# Reading nanobody mutations against a YpoC-like protein

The target is a YpoC-like domain-containing protein from Aeribacillus.

Target sequence: MFHLPEQFQNTAFFDEESVYLHPTDFFYYDLQYLAGMVDTRPWEASEQFLPKLFKQWKEIQTEIQRTITKPFKTDRQNMMTGICLYIQLLYWLNEKPVHSLHLDEIKKLDIAPVNIEDRLTFILKKPTQYHAYIQLNELFTETEKLFYKHQAIKKAKQKGASKNSG

Starting nanobody, numbered sequentially rather than by an antibody scheme: QVQLVESGGGVVQPGRSLRLSCAASGFTFNLGDEGWYRQAPGKQRELVASIIFLIDETNYADSVKGRFTISRDNSKNTMYLQMNSLKPEDTAVYYCAKEIFTGRGSYIYWGQGTQVTVSS

A model of the two together, with the target as the first chain:
């Protein structure tokens, strides 16, 4: 059941000057790219940028663990922050900017954990349940393994291509 | 830059229908939930209907179940509320709301509201 908490309702009366793109906002590079404005394309330099996202997850994970209430409910804001970070990570792993947040588009990504659509659906239905956090952490762990596996494959192809062209 | 604009309100007789629209601009992505709220004179603002963004799951207040339908057209960045079998009790200002998450926090954007009056 969707319910907007009252503490967030007071922040709802921002004028346009209160909401602008900041380099620490999620999807900053992706939105700037879609607007034709960005030089930096992290999804084209994943070996440089994705480790930074894994570090960010550890920081978010620490906050989630610090703010767990009994009986084992997680903070909604921190969980949604982690979900945003994960979606960004998944697109960049696939060398694409984030261009859609719909699961119909996310499930089309070639490099993803198994059952990604069902697992993200589970998390999004009840993000404050402890098992949603466990699932999100598993997705980050699995995706990190996929990243390094793909880096190794990519480096092997580069070495093979260099030998063949020589 | 970020803007929500409601339309479709008006004065109607009981039993009639209205369709409210909420057009959003200045948003490219939305992870947060979207919804319709209403506020009758002298009462607190209450949730009418909502959509969980990524999975399109809908929720309704008990007082409108079976009569109201929330939907979204992502190509137009527009959310709708189809209101059938309207009752005098549905008289209120209707607001659309959109929750946006950023790396700096979350924000709820509200439209300015559209009046719905159901009277004979």
């Amino acid at each position: 059941m969707f319910h907007l908490p009252e503490q967030f309702q007071n922040t709802a009366f921002f004028d346009e000057e209160s909401v602008y793109l900041h380099p620490t906002d999620f999807f900053y590079y992706d939105l700037q790219y879609l607007a034709g404005m960005v030089d930096t394309r992290p999804w084209e330099a994943s070996e440089q940028f994705l480790p930074k996202l894994f570090k960010q997850w550890k920081e978010i994970q620490t906050e989630i663990q610090r703010t767990i209430t009994k009986p084992f409910k997680t903070d909604r804001q921190n969980m949604m922050t982690g979900i945003c970070l994960y979606i960004q990570l998944l697109y960049w792993l696939n060398e694409k900017p984030v261009h859609s947040l719909h699961l119909d588009e996310i499930k089309k990504l070639d490099i993803a954990p198994v059952n990604i659509e069902d697992r993200l659906t589970f998390i999004l239905k009840k993000p404050t349940q402890y098992h949603a956090y466990i699932q999100l952490n598993e997705l980050f762990t699995e995706t990190e393994k996929l990243f390094y596996k793909h880096q190794a494959i990519k480096k092997a192809k580069q070495k093979g291509a260099s030998k063949n062209s020589g | 830059q970020v803007q929500l604009v409601e339309s479709g309100g008006g004065v109607v007789q009981p039993g009639r229908s209205l369709r409210l629209s909420c057009a959003a601009s200045g948003f490219t992505f939305n992870l947060g939930d979207e919804g319709w709220y209403r506020q009758a004179p002298g009462k607190q603002r209450e949730l009418v209907a909502s959509i969980i963004f990524l999975i399109d799951e809908t929720n309704y207040a008990d007082s409108v179940k079976g009569r109201f339908t929330i939907s979204r057209d992502n190509s137009k960045n527009t959310m709708y509320l189809q209101m059938n079998s309207l009752k005098p009790e549905d008289t209120a200002v209707y607001y659309c709301a959109k929750e946006i998450f950023t790396g700096r926090g979350s924000y709820i954007y509200w439209g300015q509201g559209t009046q719905v009056t159901v009277s004979s």

All structures here are computed, and every effect on binding is a prediction that no experiment has checked.

## 1. G105N + Y109V

With G105N + Y109V, the nanobody is predicted to bind more weakly than the starting sequence, which remains the working design. Both positions lie in CDR3, where G105 grazes target Q77 and Y109 brushes target A12 and V19. The variant cannot be placed reliably on the target, so its contacts are unknown and neither mutation can be singled out.

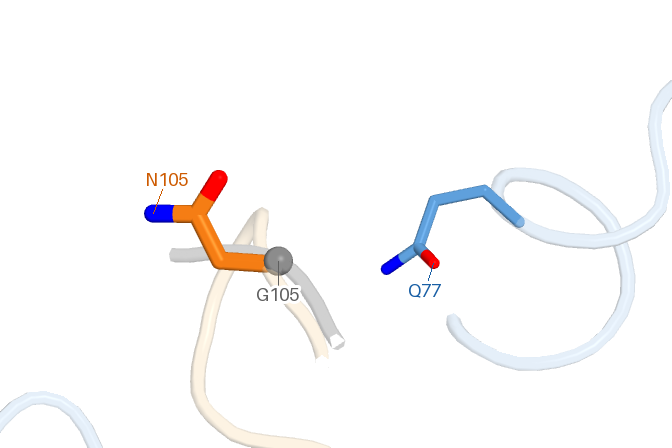
G105N is shown near target Q77, with the old side chain in gray, the new one in orange and the target in blue. These views use one predicted model apiece and draw its polar contacts as dashes; only those that persist from model to model count as bonds in the text.

## 2. E99L + G103H

Predicted binding is weaker with E99L + G103H, and the pair is dropped. In the working design's CDR3, E99 forms a salt bridge with target R76, and G103 lightly meets target T24, D25 and F26. Leucine cannot replace that charge pairing, and histidine may crowd the target loop. Either could matter, but the variant's pose is too uncertain to tell.

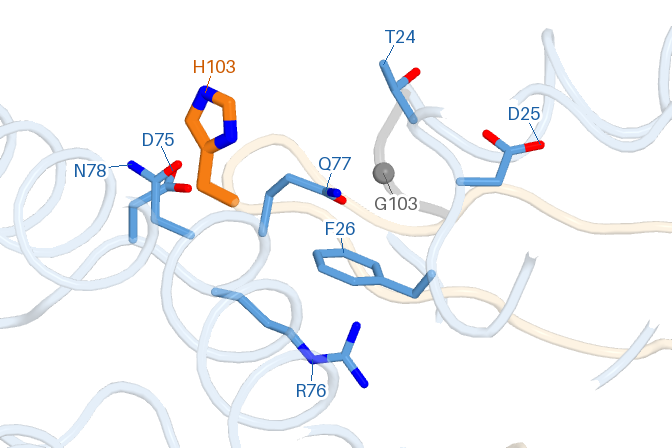
G103H, with the variant overlaid on the earlier pose, is shown among target T24 to F26 and D75 to N78.

## 3. G103P

The G103P variant is predicted to bind more tightly and becomes the working design. Where glycine only skims the target loop, proline rests against target D25 and F26, and the pose shifts. Its ring adds a compact nonpolar surface and restricts the backbone, which may hold CDR3 in a shape that suits this loop.

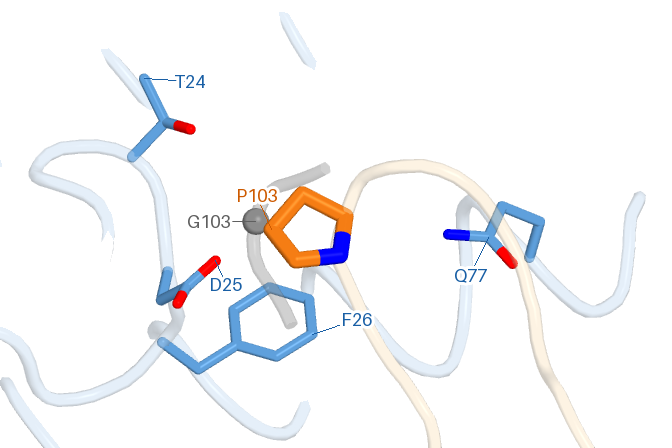
G103P is shown with target T24, D25, F26 and Q77.

## 4. R104Q + G105D

R104Q + G105D makes the nanobody less likely to bind, by the model, and is not kept. In CDR3, R104 forms a salt bridge with target D25, whereas neutral glutamine only grazes target D25 and Q77 in an altered pose. Binder position 105 has little contact with target Q77 before or after. Removing a positive charge and adding a negative one near an acidic target residue is plausibly unfavorable, though the two effects cannot be separated.

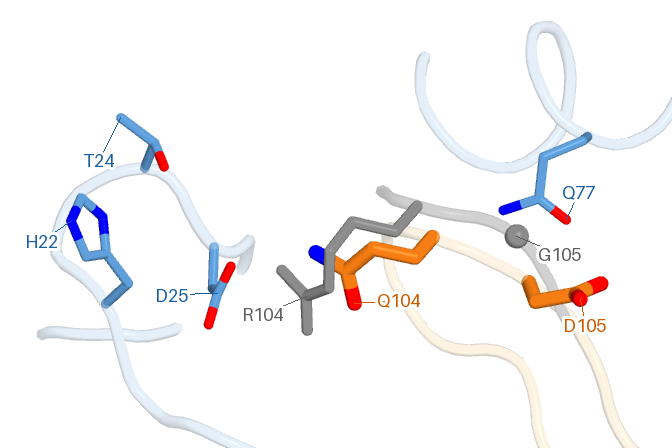
R104Q + G105D is shown with target H22, T24, D25 and Q77.

## 5. F29L + L54A

Predicted binding is much stronger with F29L + L54A, and both mutations join G103P in the working design. In CDR1, L29 occupies much the same patch as phenylalanine, against target F27, L31, V98, H99 and L101, while trading target L34 for S100.

In CDR2, L54 presses against target L101 and L124. Alanine gives up that packing and instead forms a hydrogen bond from its backbone to that of target L103. Binder D56 also gains packing and a hydrogen bond with target H102, while binder N74 loses its packing there. A smaller residue at 54 may let the two backbones approach each other, but this variant alone cannot divide the credit between the mutations.

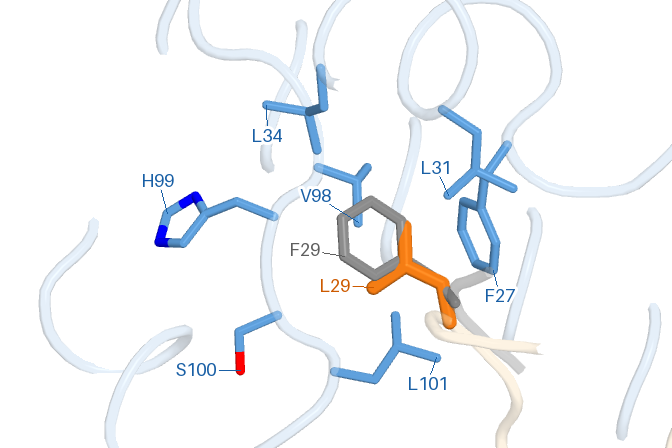
F29L is shown with target F27, L31, L34 and V98 to L101.

## 6. F27L + L31F

The CDR1 pair F27L + L31F is predicted to bind more weakly and is set aside. Binder F27 has no persistent contact, while its replacement reaches target L31 and A35. Binder L31 lies against target M80, I83, C84, I87 and L101, and phenylalanine keeps all but I87.

As the pose moves, binder L29 loses target S100, and a hydrogen bond to target Q77 from the binder's T102 backbone gives way to one from S106. The rigid ring at 31 may fit this hydrophobic patch less well than leucine, although F27L could also contribute.

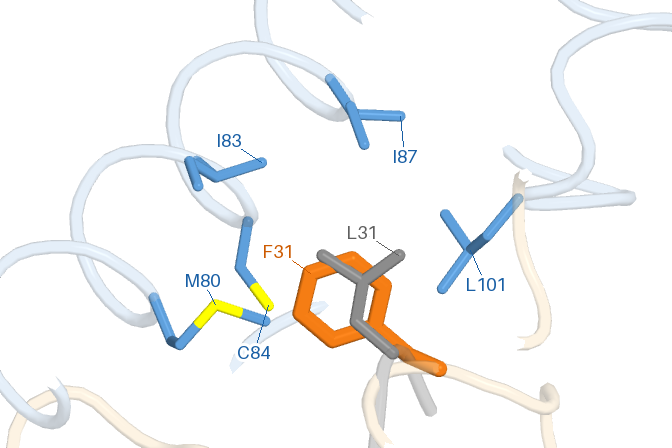
L31F is shown with target M80, I83, C84, I87 and L101.

## 7. I100R

By the model, I100R is far less likely to bind, so isoleucine stays. In the working design this CDR3 residue makes no consistent target contact, while arginine reaches target T24 in a shifted pose. That added contact does not explain the loss. One possibility is that isoleucine helps support the shape of CDR3 in a way a long, charged side chain cannot.

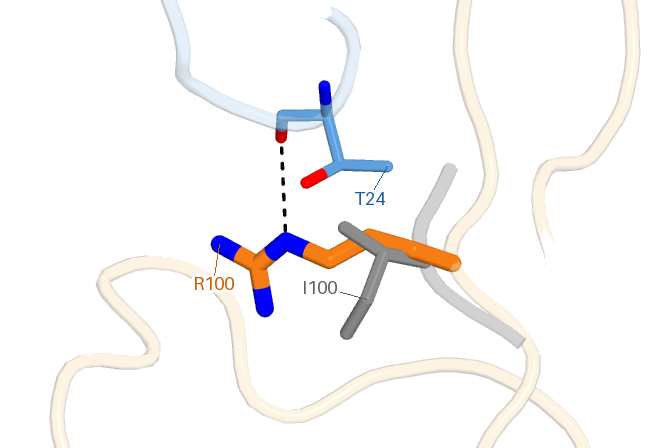
I100R is shown near target T24, with the old binder overlaid on the new pose.

## 8. S106Y

S106Y gives much weaker predicted binding and is discarded. Serine in CDR3 only brushes target Q77, whereas tyrosine leans against it. The pose changes, binder E57 gains a salt bridge with target K125, and the backbone of binder T102 loses its hydrogen bond to target Q77. The large ring may gain its contact by displacing the loop from a better position.

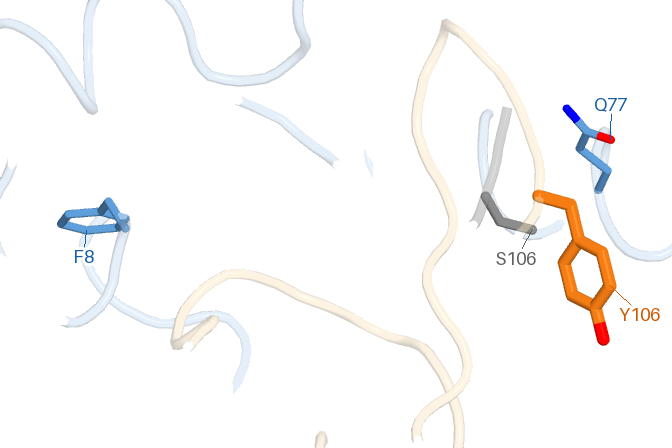
S106Y is shown with target F8 and Q77.

## 9. L29S

The L29S variant is predicted to bind far more weakly, and leucine is retained. Binder L29 nestles among target F27, L31 and V98 to L101, but serine manages only slight contact with target F27. A small polar side chain probably leaves this largely nonpolar patch uncovered, and a new contact between binder D33 and target F2 does not compensate.

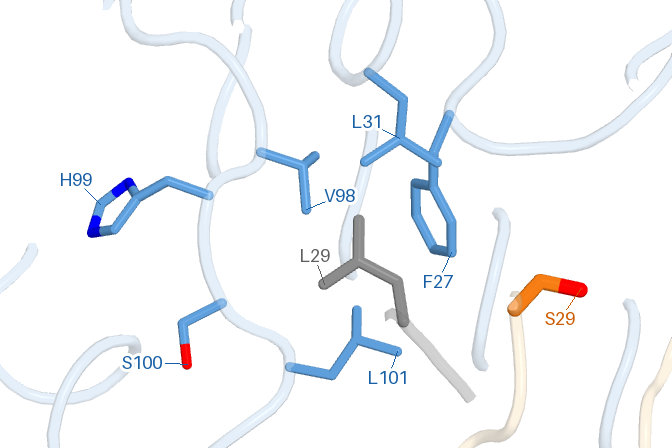
L29S is shown with target F27, L31 and V98 to L101.

## 10. L31W + A54G

Together, L31W + A54G make predicted binding much weaker, and neither is carried forward. Tryptophan in CDR1 keeps target L101 but loses the helix residues M80, I83, C84 and I87. In the shifted pose, binder L29 also loses target S100 and L101, while binder E57 pairs with target K125. Glycine in CDR2 preserves the backbone hydrogen bond to target L103. These contacts suggest that tryptophan is too large, although glycine's flexibility may carry its own cost.

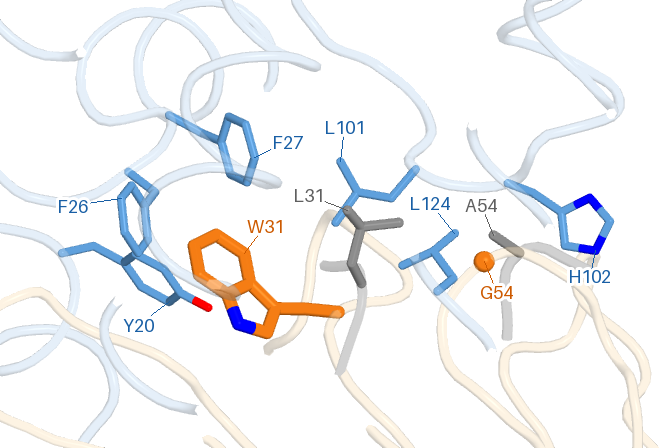
L31W + A54G is shown with target Y20, F26, F27, L101, H102 and L124, with the old binder overlaid on the new pose.

## 11. F53V

With F53V, the nanobody is predicted to bind more tightly, and the mutation enters the working design. Phenylalanine in CDR2 lies against target L101, whereas valine sits against target H102 and makes a backbone hydrogen bond to it. The pose adjusts so that binder L31 reaches target L124 and binder F101 reaches target T81. The smaller side chain seems to allow closer seating, enough to outweigh any repulsion as binder D56 approaches the similarly charged target D104.

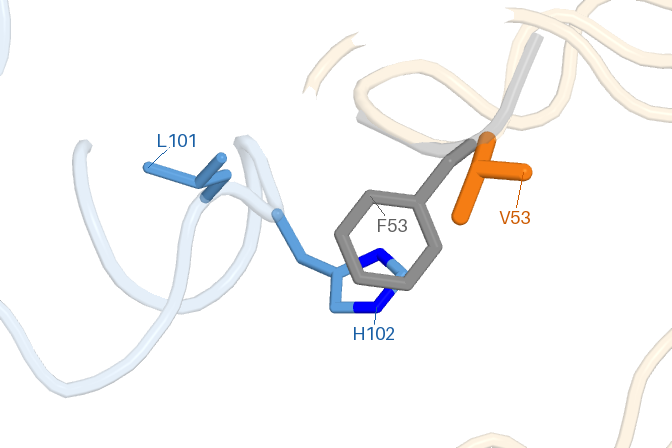
F53V is shown with target L101 and H102.

## 12. A54L

Restoring leucine through A54L leaves the nanobody far less likely to bind, by the model, so alanine stays. Leucine again meets target L101 and L124, but the backbone hydrogen bond to target L103 disappears. Binder L31, F101 and Y107 lose target L124, T81 and F13, respectively, although binder E57 gains its salt bridge with target K125. This variant isolates position 54 and suggests that bulk there obstructs the wider interface.

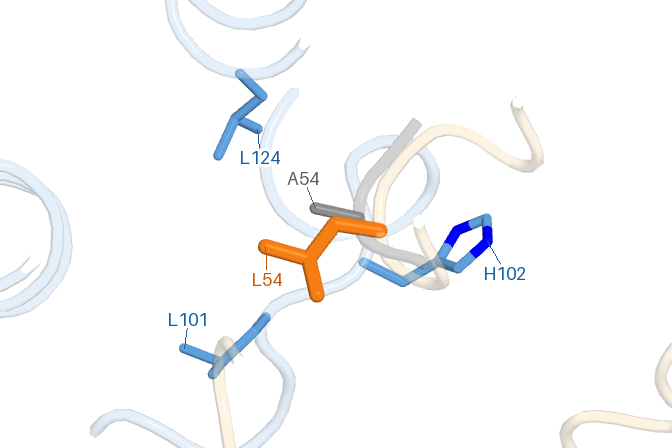
A54L is shown with target L101, H102 and L124.

## 13. I100G

Predicted binding is far weaker for I100G, leaving the working design unchanged. In the current pose, binder I100 rests on target F14, while glycine has no lasting contact. The nanobody shifts, its F101 losing target Q77 and T81 and its Y107 losing target F13, as its E57 pairs with target K125. Taken with I100R, this suggests that a branched hydrophobic residue here helps organize CDR3, beyond any contact of its own.

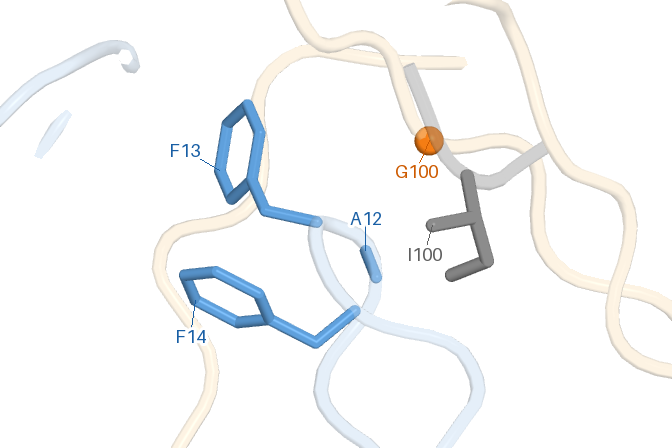
I100G is shown with target A12, F13 and F14.

## 14. A54I

A54I is predicted to bind much more weakly and is not adopted. Isoleucine contacts target L101 and L124 while keeping the backbone hydrogen bond to target L103, so losing that bond cannot be the whole explanation at this position. As with A54L, binder L31 loses target L124 and binder F101 loses target T81. The shared problem is probably a large side chain taking up room that binder L31 would otherwise use.

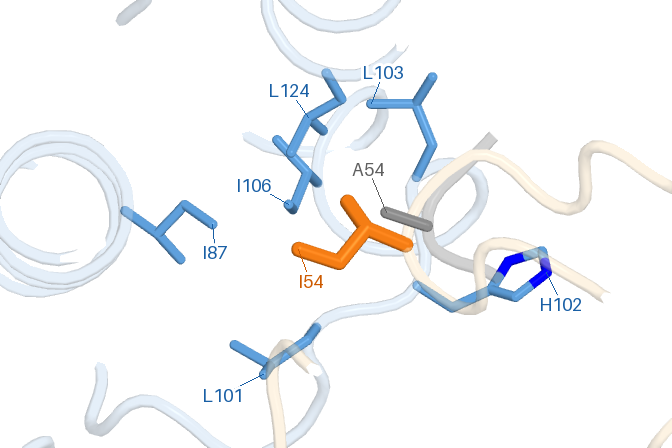
A54I is shown with target I87, L101 to L103, I106 and L124.

## 15. L29I + D33Y

The model makes L29I + D33Y far less likely to bind, and both CDR1 mutations are rejected. Isoleucine keeps target F27, L31 and L101 but loses V98, H99 and S100. Binder D33 lies against target F2, whereas tyrosine merely grazes target R76. The pose moves, with binder Y107 losing target F13 and binder E57 pairing with target K125. Branching closer to the backbone may suit position 29 poorly, but D33Y could be responsible too.

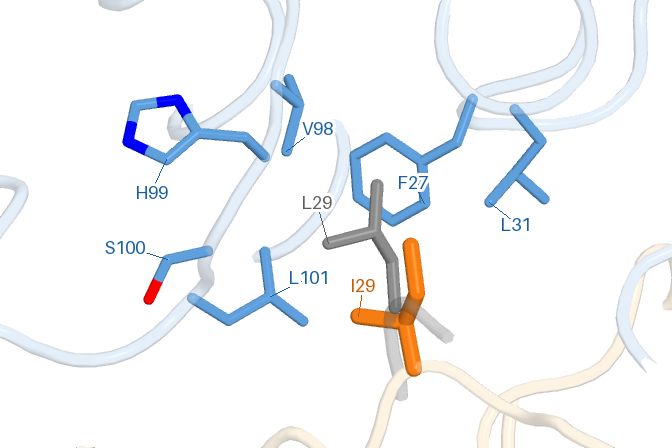
L29I is shown with target F27, L31 and V98 to L101.

## The resulting design

The best design of the series carries F29L + F53V + L54A + G103P and is predicted to bind much more tightly than the start, with a confidently modeled interface.

Final sequence: QVQLVESGGGVVQPGRSLRLSCAASGFTLNLGDEGWYRQAPGKQRELVASIIVAIDETNYADSVKGRFTISRDNSKNTMYLQMNSLKPEDTAVYYCAKEIFTPRGSYIYWGQGTQVTVSS

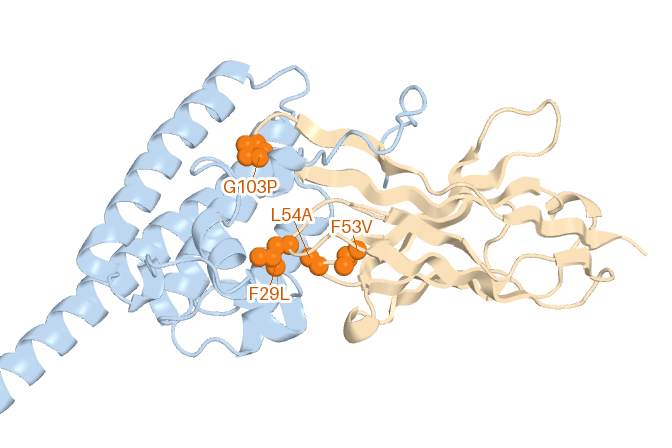
The final complex is shown with the target in pale blue, the binder in pale orange and the side chains that differ from the start as orange spheres.

## What this target wants from a binder

In CDR1, the predictions favor medium-sized hydrophobic side chains. Binder L29 covers target F27, L31 and V98 to L101, while binder L31 fits against target M80, I83, C84, L101 and L124. Serine at 29 is strongly disfavored. Isoleucine at 29 and aromatic residues at 31 also fare poorly, though only paired mutations test them.

In CDR2, they favor compact V53 and A54, which make backbone hydrogen bonds with target H102 and L103. Leucine and isoleucine at 54 are best avoided.

In CDR3, they favor isoleucine at 100 and proline at 103, with binder F101 lying along the target helix from Q77 to C84. The salt bridges from binder E99 to target R76 and binder R104 to target D25 look worth preserving, although neither is tested alone. Arginine or glycine at 100 and tyrosine at 106 are strongly disfavored.

An added contact is not enough by itself: the salt bridge from binder E57 to target K125 recurs in variants predicted to bind far more weakly. The predictions favor side chains sized to let all three CDRs settle onto the target together.